# Refining an antibody Fv against RNA polymerase subunit omega

The starting design is an antibody Fv modelled against the omega subunit of DNA-directed RNA polymerase from Sulfurovum sp. It sits across the end of a target helix and the loop that follows. All structures and binding effects are computed, not measured.

Target sequence: MRTEQLTAKAMEKVNFDKYLLANAVGKRAEKIANGAEVLLDYDTSGMKYTDIALREIAEGKITVSLEG

Starting design: VH: EVQLVQSGAEVKKPGASVKVSCKASGYTFTKHAVHWVRQAPGQGLEWIGGILLRNGRLFYRRKFQGRVTMTADTSTSTVYMELSSLRSEDTAVYYCARLTPGGEGLEYWGQGTLVTVSS VL: DVQVTQSPSSLSASVGDRVTITCRSSESITDSSGSNDLSWYLHKPGKAPQLLIYEASNRASGVPDRFSGSGSGTDFTLTISSLQPEDFATYYCQQHVDQTMTFGQGTKVEIK

This is the structural model for those sequences.
Amino acid sequence: MRTEQLTAKAMEKVNFDKYLLANAVGKRAEKIANGAEVLLDYDTSGMKYTDIALREIAEGKITVSLEG
Amino acid sequence: EVQLVQSGAEVKKPGASVKVSCKASGYTFTKHAVHWVRQAPGQGLEWIGGILLRNGRLFYRRKFQGRVTMTADTSTSTVYMELSSLRSEDTAVYYCARLTPGGEGLEYWGQGTLVTVSS
Amino acid sequence: DVQVTQSPSSLSASVGDRVTITCRSSESITDSSGSNDLSWYLHKPGKAPQLLIYEASNRASGVPDRFSGSGSGTDFTLTISSLQPEDFATYYCQQHVDQTMTFGQGTKVEIK
Repeated sequence: MRTEQLTAKAMEKVNFDKYLLANAVGKRAEKIANGAEVLLDYDTSGMKYTDIALREIAEGKITVSLEG
Repeated sequence: EVQLVQSGAEVKKPGASVKVSCKASGYTFTKHAVHWVRQAPGQGLEWIGGILLRNGRLFYRRKFQGRVTMTADTSTSTVYMELSSLRSEDTAVYYCARLTPGGEGLEYWGQGTLVTVSS
Repeated sequence: DVQVTQSPSSLSASVGDRVTITCRSSESITDSSGSNDLSWYLHKPGKAPQLLIYEASNRASGVPDRFSGSGSGTDFTLTISSLQPEDFATYYCQQHVDQTMTFGQGTKVEIK
């Protein structure tokens, strides 16, 4: 899946709130950096944690609360 | 079922080293981080550090940096914590614990290993 | 390092009582997405600690609904709505902001 398609899918998951998406990606990336499991089923070697987090949100592996 | 089984109690002299093992089962070993926490007699819980098993990244509390080494053997699904230059204040029960998949907390714990440091 | 301080250090209560334990951090532990990286653990002598609450208010799997957590920023609360005999234990709060974990000093709950 191309990066543009991933970003568009992730935006749908946050009701197109770009600041909520940015904060959710940052939070999830930090959790992964601190030892949380990567929830993607494929090899993520060499990917930045923010790219992993974006993919997790876009693929529905992480649910972002729209109520905050 | 998830289990973390630790090695048995140790008695050490000041200046020695101790290596505690934590054998994991019931889950994909390399998907989770393992952390070490200790409790000295009459004291609360104290975090020592952790190892991220997917790439071997280490996190040590600053107080232990230089004295602690954490390693893993993926072929046996075992994590090790070695503490060197032991002092009497290192007498404690040492626990290994697995981080939740989401990274929210320590959900599965080993049974604990008593390490006694006495002259 | 962020420090967390629990209150009270100990308490005695009867079966059926509502018990409240507080945890105060030295600085805000609310992250940029509004989440509170604060956990609560139960610890009995001779047993391993047990995770009760994560992210301030979420019960861990298998934890009875009499345990609840609340709070944000610097002030957090663990509540046991109706104390049971098996709830005799020491309770710890724990923060995990910025790649560190810090436990509170513990609150010992004794059942009369």

Residues are numbered sequentially along each chain, not by an antibody scheme. Light-chain Glu55 and Asp37 form salt bridges with target Lys27 and Lys31, respectively, while light-chain Gln99 hydrogen-bonds to target Asn34. The heavy chain covers target Gly35 and Glu37, with heavy-chain Pro101 making a backbone hydrogen bond to the latter. This design is the current lead until another outperforms it.

## 1. Light-chain Ser35Glu

The predicted effect of light-chain Ser35Glu on affinity is detrimental. The serine, in CDR-L1, rests against target Lys27 and hydrogen-bonds to it. Glutamate could in principle pair with that lysine, but the variant has no reliable pose. Complementary charge alone seems insufficient here.

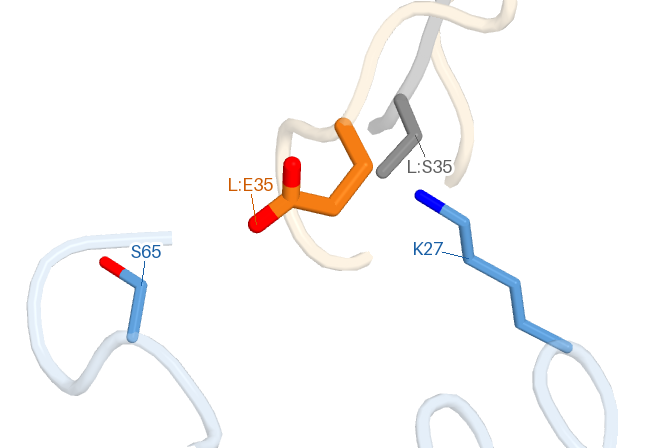
Light-chain Ser35Glu, with the old side chain gray, the new one orange, and target Lys27 and Ser65 blue. Only one of the repeated predictions is pictured each time, with dashes for its possible hydrogen bonds; a bond that most other predictions lack is treated as absent in the text.

## 2. Light-chain Asp37Trp

With light-chain Asp37Trp, the modelled grip on the target loosens. The substitution removes the CDR-L1 salt bridge to target Lys31. The indole's placement is uncertain, and in this setting it apparently fails to repay that loss.

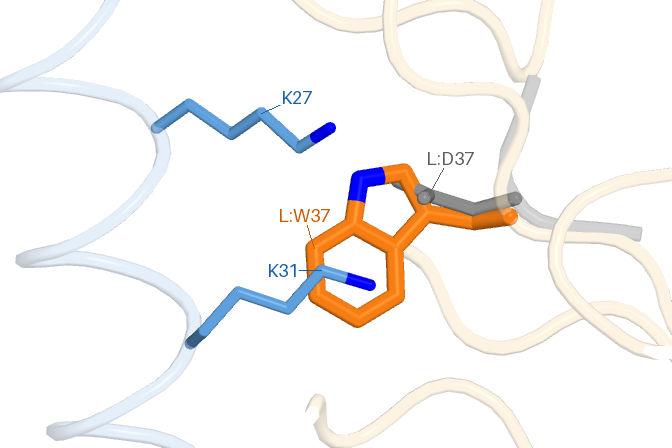
Light-chain Asp37Trp laid onto the earlier pose, with target Lys27 and Lys31.

## 3. Light-chain Gln99Gly

Light-chain Gln99Gly is predicted to bind more loosely than the current lead. The CDR-L3 glutamine both packs against target Asn34 and hydrogen-bonds to it. No dependable pose emerges, but glycine has no side chain to do either job, which plausibly explains the decline.

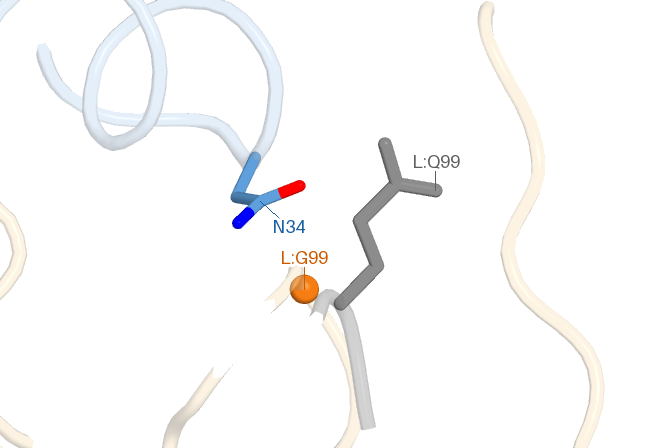
Light-chain Gln99Gly laid onto the earlier pose, with target Asn34.

## 4. Heavy-chain Leu52Ile

Computed binding goes down with heavy-chain Leu52Ile. The CDR-H2 leucine lies against target Gly35, where the surface is essentially backbone. Isoleucine branches closer to its own main chain and may fit that surface less well, although its contacts are unresolved.

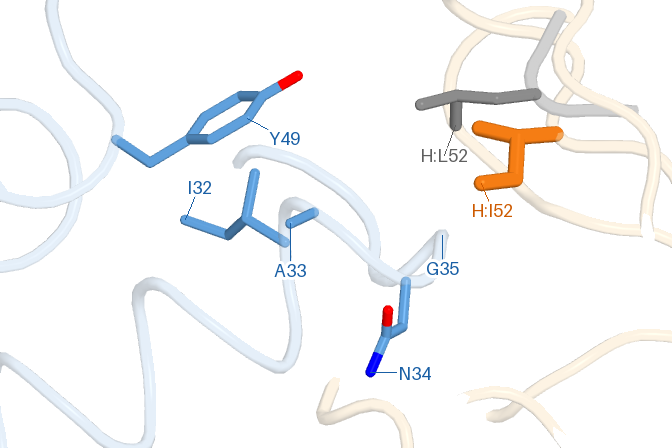
Heavy-chain Leu52Ile, with target Ile32 through Gly35 and Tyr49.

## 5. Light-chain Ser35Asn and Asp37Trp

Predicted affinity is about unaltered by light-chain Ser35Asn together with Asp37Trp. The asparagine hydrogen-bonds to the backbone of target Lys27 and touches both Lys27 and Lys31. The tryptophan trades the salt bridge for packing against target Lys31 and Asn34.

The pose also shifts. Heavy-chain Lys31 leaves target Glu37 for a salt bridge with target Asp41, and heavy-chain Ala33 and Leu52 now reach target Glu37. Heavy-chain Ala33 loses target Gly35, and heavy-chain Arg54 loses its bond to target Ile32. Compared with design 2, the asparagine appears to offset the tryptophan's cost, but the pair is not carried forward.

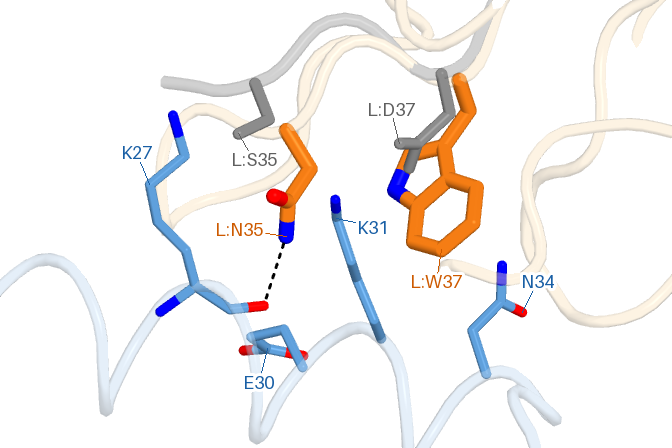
Light-chain Ser35Asn and Asp37Trp, with the old binder laid onto the new pose beside target Lys27, Glu30, Lys31 and Asn34.

## 6. Light-chain Ser35Asn

If the binder takes on light-chain Ser35Asn alone, its engagement is expected to be roughly preserved. Like serine, asparagine is small, neutral and able to hydrogen-bond, so it may serve similarly beside target Lys27. The pose is too uncertain to confirm this, and serine stays.

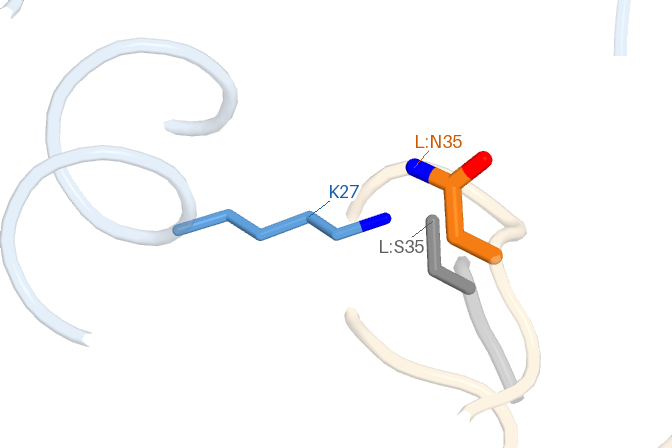
Light-chain Ser35Asn, with target Lys27.

## 7. Heavy-chain Ala33Asn

Heavy-chain Ala33Asn has a detrimental effect on predicted affinity. The CDR-H1 alanine sets its methyl group against target Gly35. The variant cannot be placed reliably, but a larger, polar amide may be hard to accommodate so near the target backbone.

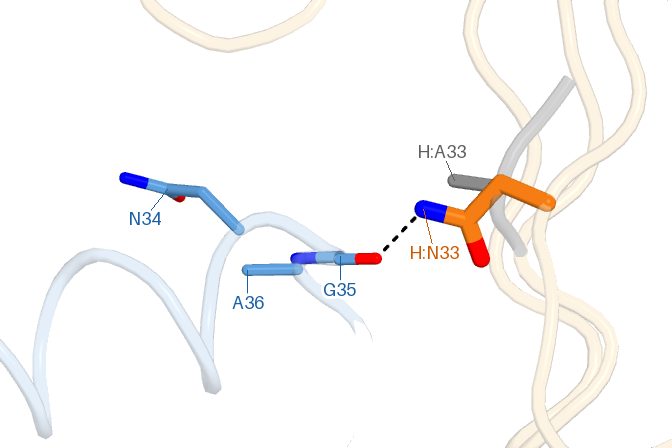
Heavy-chain Ala33Asn, with target Asn34, Gly35 and Ala36.

## 8. Light-chain Ser35Arg

The computed grip of the light-chain Ser35Arg variant loosens. Serine's hydrogen bond to target Lys27 has no clear replacement. Charge repulsion is possible, but glutamate also fares poorly, so a long, charged side chain of either sign may be the problem.

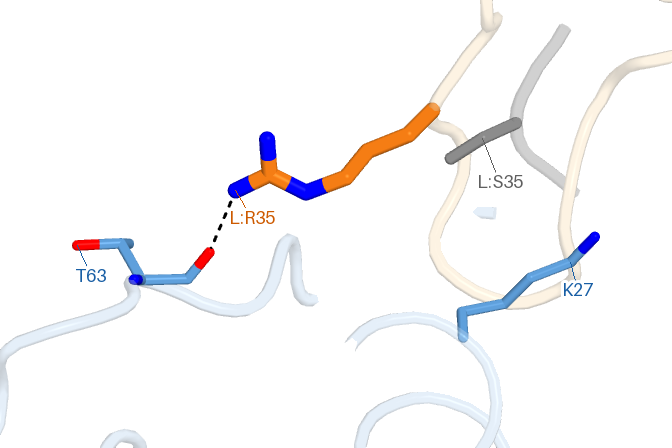
Light-chain Ser35Arg, with target Lys27 and Thr63.

## 9. Heavy-chain Phe59Asn and light-chain Gln99Leu

Combining heavy-chain Phe59Asn with light-chain Gln99Leu gives a binder predicted to be looser than the current lead. Both original residues press against target Asn34. One substitution removes an aromatic face and the other a hydrogen-bonding amide. The new arrangement is uncertain, and neither change can be blamed separately.

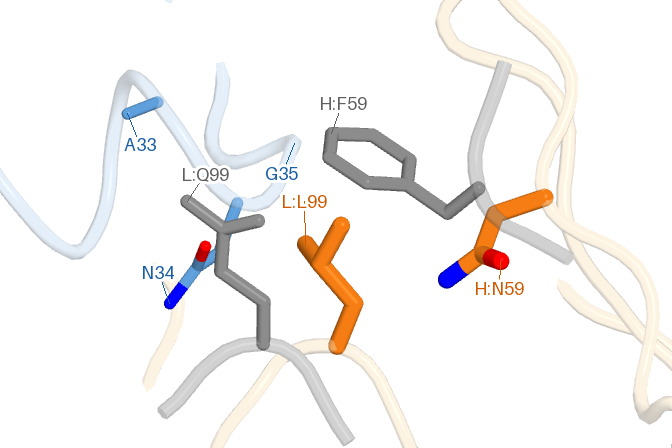
Heavy-chain Phe59Asn and light-chain Gln99Leu, with target Ala33, Asn34 and Gly35.

## 10. Heavy-chain His35Tyr and light-chain Ser35Lys

With heavy-chain His35Tyr and light-chain Ser35Lys, modelled binding goes down. The histidine has no consistent target contact, whereas the serine bonds to target Lys27. The result fits the other long, charged replacements for that serine, but no trustworthy pose emerges and the tyrosine may also contribute.

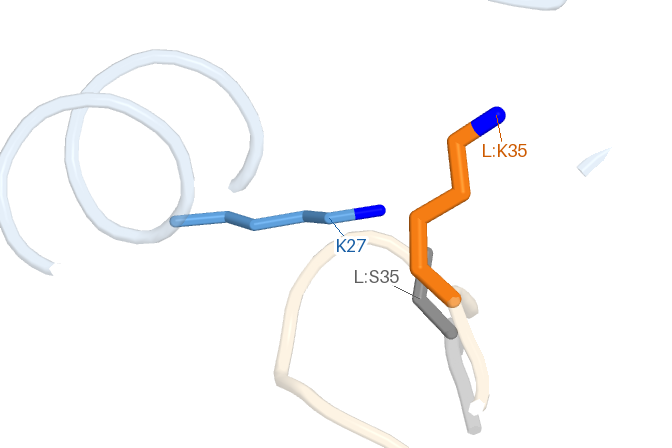
Light-chain Ser35Lys laid onto the earlier pose, with target Lys27.

## 11. Heavy-chain His32Phe and Arg54Phe

For heavy-chain His32Phe together with Arg54Phe, predicted affinity is improved. Heavy-chain Phe32 lies against target Glu37, as the histidine does. At heavy-chain position 54, hydrogen bonds to the backbone of target Ile32 and Ala36 give way to packing against target Ile32, Val38, Tyr49 and Ile52, a hydrophobic patch well suited to an aromatic ring.

As the pose shifts, heavy-chain Lys31 gains a backbone hydrogen bond with target Val38 and a salt bridge with target Asp41. Heavy-chain Leu52 moves from target Gly35 to target Ala33, heavy-chain Ala33 eases off target Gly35, and heavy-chain Arg57 loses its bond to the target backbone. Covering the patch is a plausible source of the gain, though neither substitution is tested alone. Both are kept in what is now the current lead.

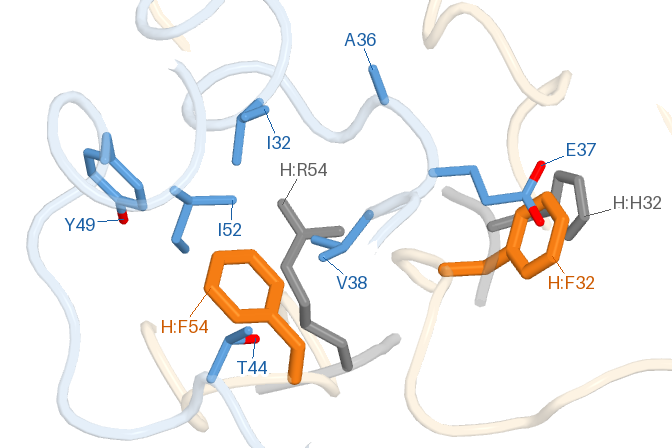
Heavy-chain His32Phe and Arg54Phe, with target Ile32, Glu37, Val38, Tyr49 and Ile52.

## 12. Heavy-chain Leu52Phe

Adding heavy-chain Leu52Phe is expected to impair engagement. Leucine now rests on target Ala33, while phenylalanine finds no convincing placement. Since isoleucine also falls short, this site seems to depend on leucine's shape more than on hydrophobicity alone.

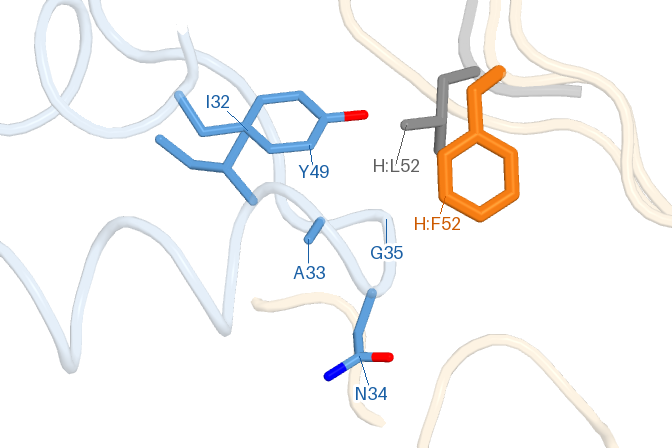
Heavy-chain Leu52Phe, with target Ile32 through Gly35 and Tyr49.

## 13. Heavy-chain Phe54Ile and light-chain Ser32Gln

The predicted effect of heavy-chain Phe54Ile with light-chain Ser32Gln is strongly detrimental. The phenylalanine covers the hydrophobic patch, whereas the serine only grazes target Lys27. Losing the ring is therefore the likelier cause, but the changes are not separated and the new contacts are unknown.

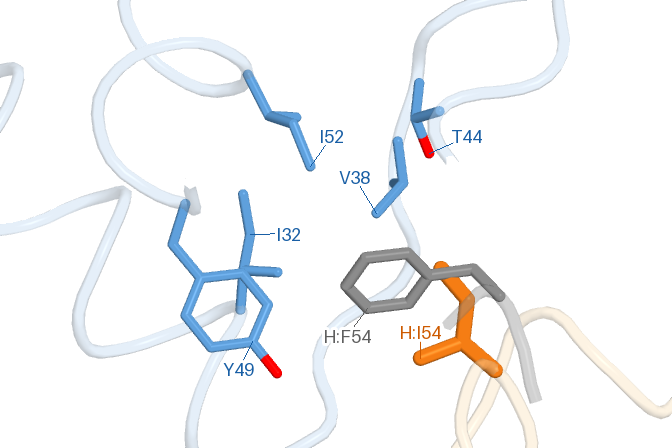
Heavy-chain Phe54Ile, with target Ile32, Val38, Thr44, Tyr49 and Ile52.

## 14. Heavy-chain Ala33Leu

With heavy-chain Ala33Leu, the modelled grip loosens greatly. Alanine only brushes target Gly35 in the current lead, so lost contact hardly explains the result. Without a reliable pose, crowding remains an inference, though one that also fits asparagine in design 7.

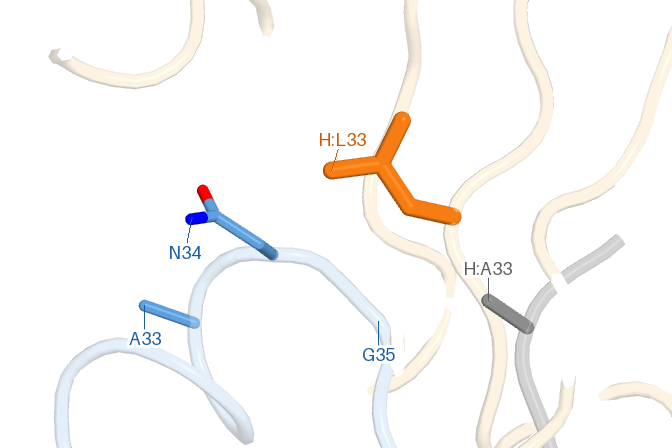
Heavy-chain Ala33Leu, with target Ala33, Asn34 and Gly35.

## 15. Light-chain Asp37Trp

Light-chain Asp37Trp is predicted to bind far more tightly than the current lead, and it is carried forward. The salt bridge to target Lys31 gives way to packing against target Lys31 and Asn34, whose aliphatic stem and flat amide can both suit an indole. Elsewhere, light-chain His96 loses a hydrogen bond to target Asn34, and light-chain Asp31 approaches the like-charged target Glu30.

The same substitution is unfavorable in design 2. The backgrounds differ only in the two heavy-chain phenylalanines, so the pose they bring may let the indole pack productively. A rejected substitution can deserve retesting once the binder has moved.

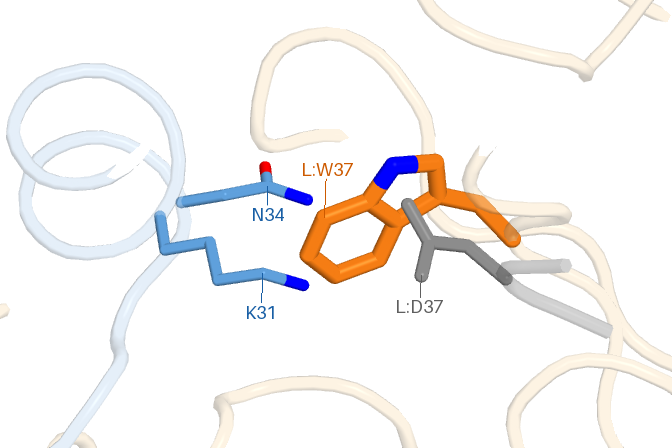
Light-chain Asp37Trp, with target Lys31 and Asn34.

## 16. Light-chain Ser33Tyr

With light-chain Ser33Tyr, computed binding goes up, and the substitution is kept. The CDR-L1 serine touches target Lys27, whereas tyrosine extends across target Asn23, Gly26 and Lys27. The glycine probably leaves room for a ring to lie against the helix.

Heavy-chain Glu104 and light-chain Glu55 gain salt bridges with target Lys31, and heavy-chain Ala33 settles back onto target Gly35. Light-chain Ser32 loses a hydrogen bond to target Glu30.

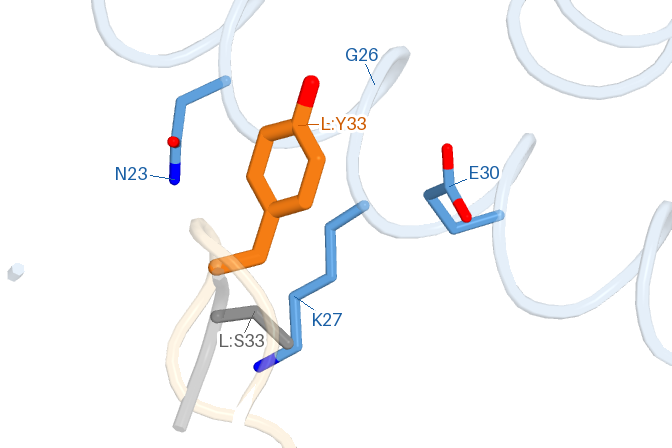
Light-chain Ser33Tyr, with target Asn23, Gly26, Lys27 and Glu30.

## The final design and what the target favors

Design 16 is the best overall, carrying heavy-chain His32Phe and Arg54Phe with light-chain Ser33Tyr and Asp37Trp. Its predicted binding is far better than that of the start, and its interface is modelled with moderate confidence.

Final design: VH: EVQLVQSGAEVKKPGASVKVSCKASGYTFTKFAVHWVRQAPGQGLEWIGGILLFNGRLFYRRKFQGRVTMTADTSTSTVYMELSSLRSEDTAVYYCARLTPGGEGLEYWGQGTLVTVSS VL: DVQVTQSPSSLSASVGDRVTITCRSSESITDSYGSNWLSWYLHKPGKAPQLLIYEASNRASGVPDRFSGSGSGTDFTLTISSLQPEDFATYYCQQHVDQTMTFGQGTKVEIK

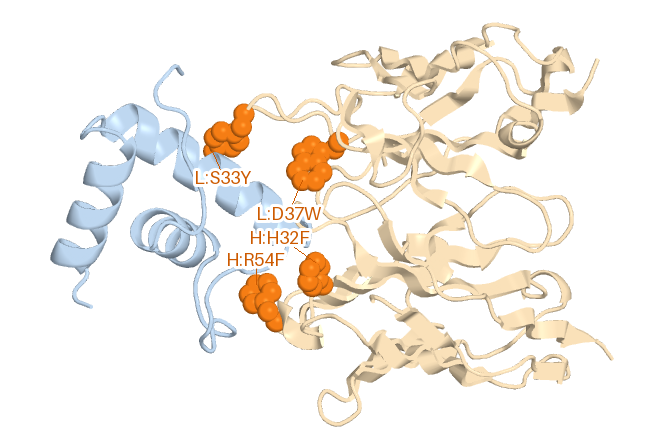
The final complex, with the target pale blue, the binder pale orange and the substituted side chains as orange spheres.

The predictions favor aromatic packing at three sites. Heavy-chain Phe54 covers the patch around target Ile32, Val38, Tyr49 and Ile52, and light-chain Tyr33 lies over target Gly26. Light-chain Trp37 meets target Lys31 and Asn34, giving a gain only with the heavy-chain phenylalanines present.

Polar contacts surround these rings. Heavy-chain Lys31 pairs with target Asp41, heavy-chain Glu104 and light-chain Glu55 pair with target Lys31, and heavy-chain Lys31 and Pro101 bond to the target loop's backbone. Light-chain His96 and Gln99 hold target Asn34.

The predictions also favor keeping alanine at heavy-chain 33, leucine at heavy-chain 52, glutamine at light-chain 99 and a small, neutral polar residue at light-chain 35. They argue against added bulk opposite target Gly35, and against long, charged side chains at light-chain 35, even when the charge looks complementary.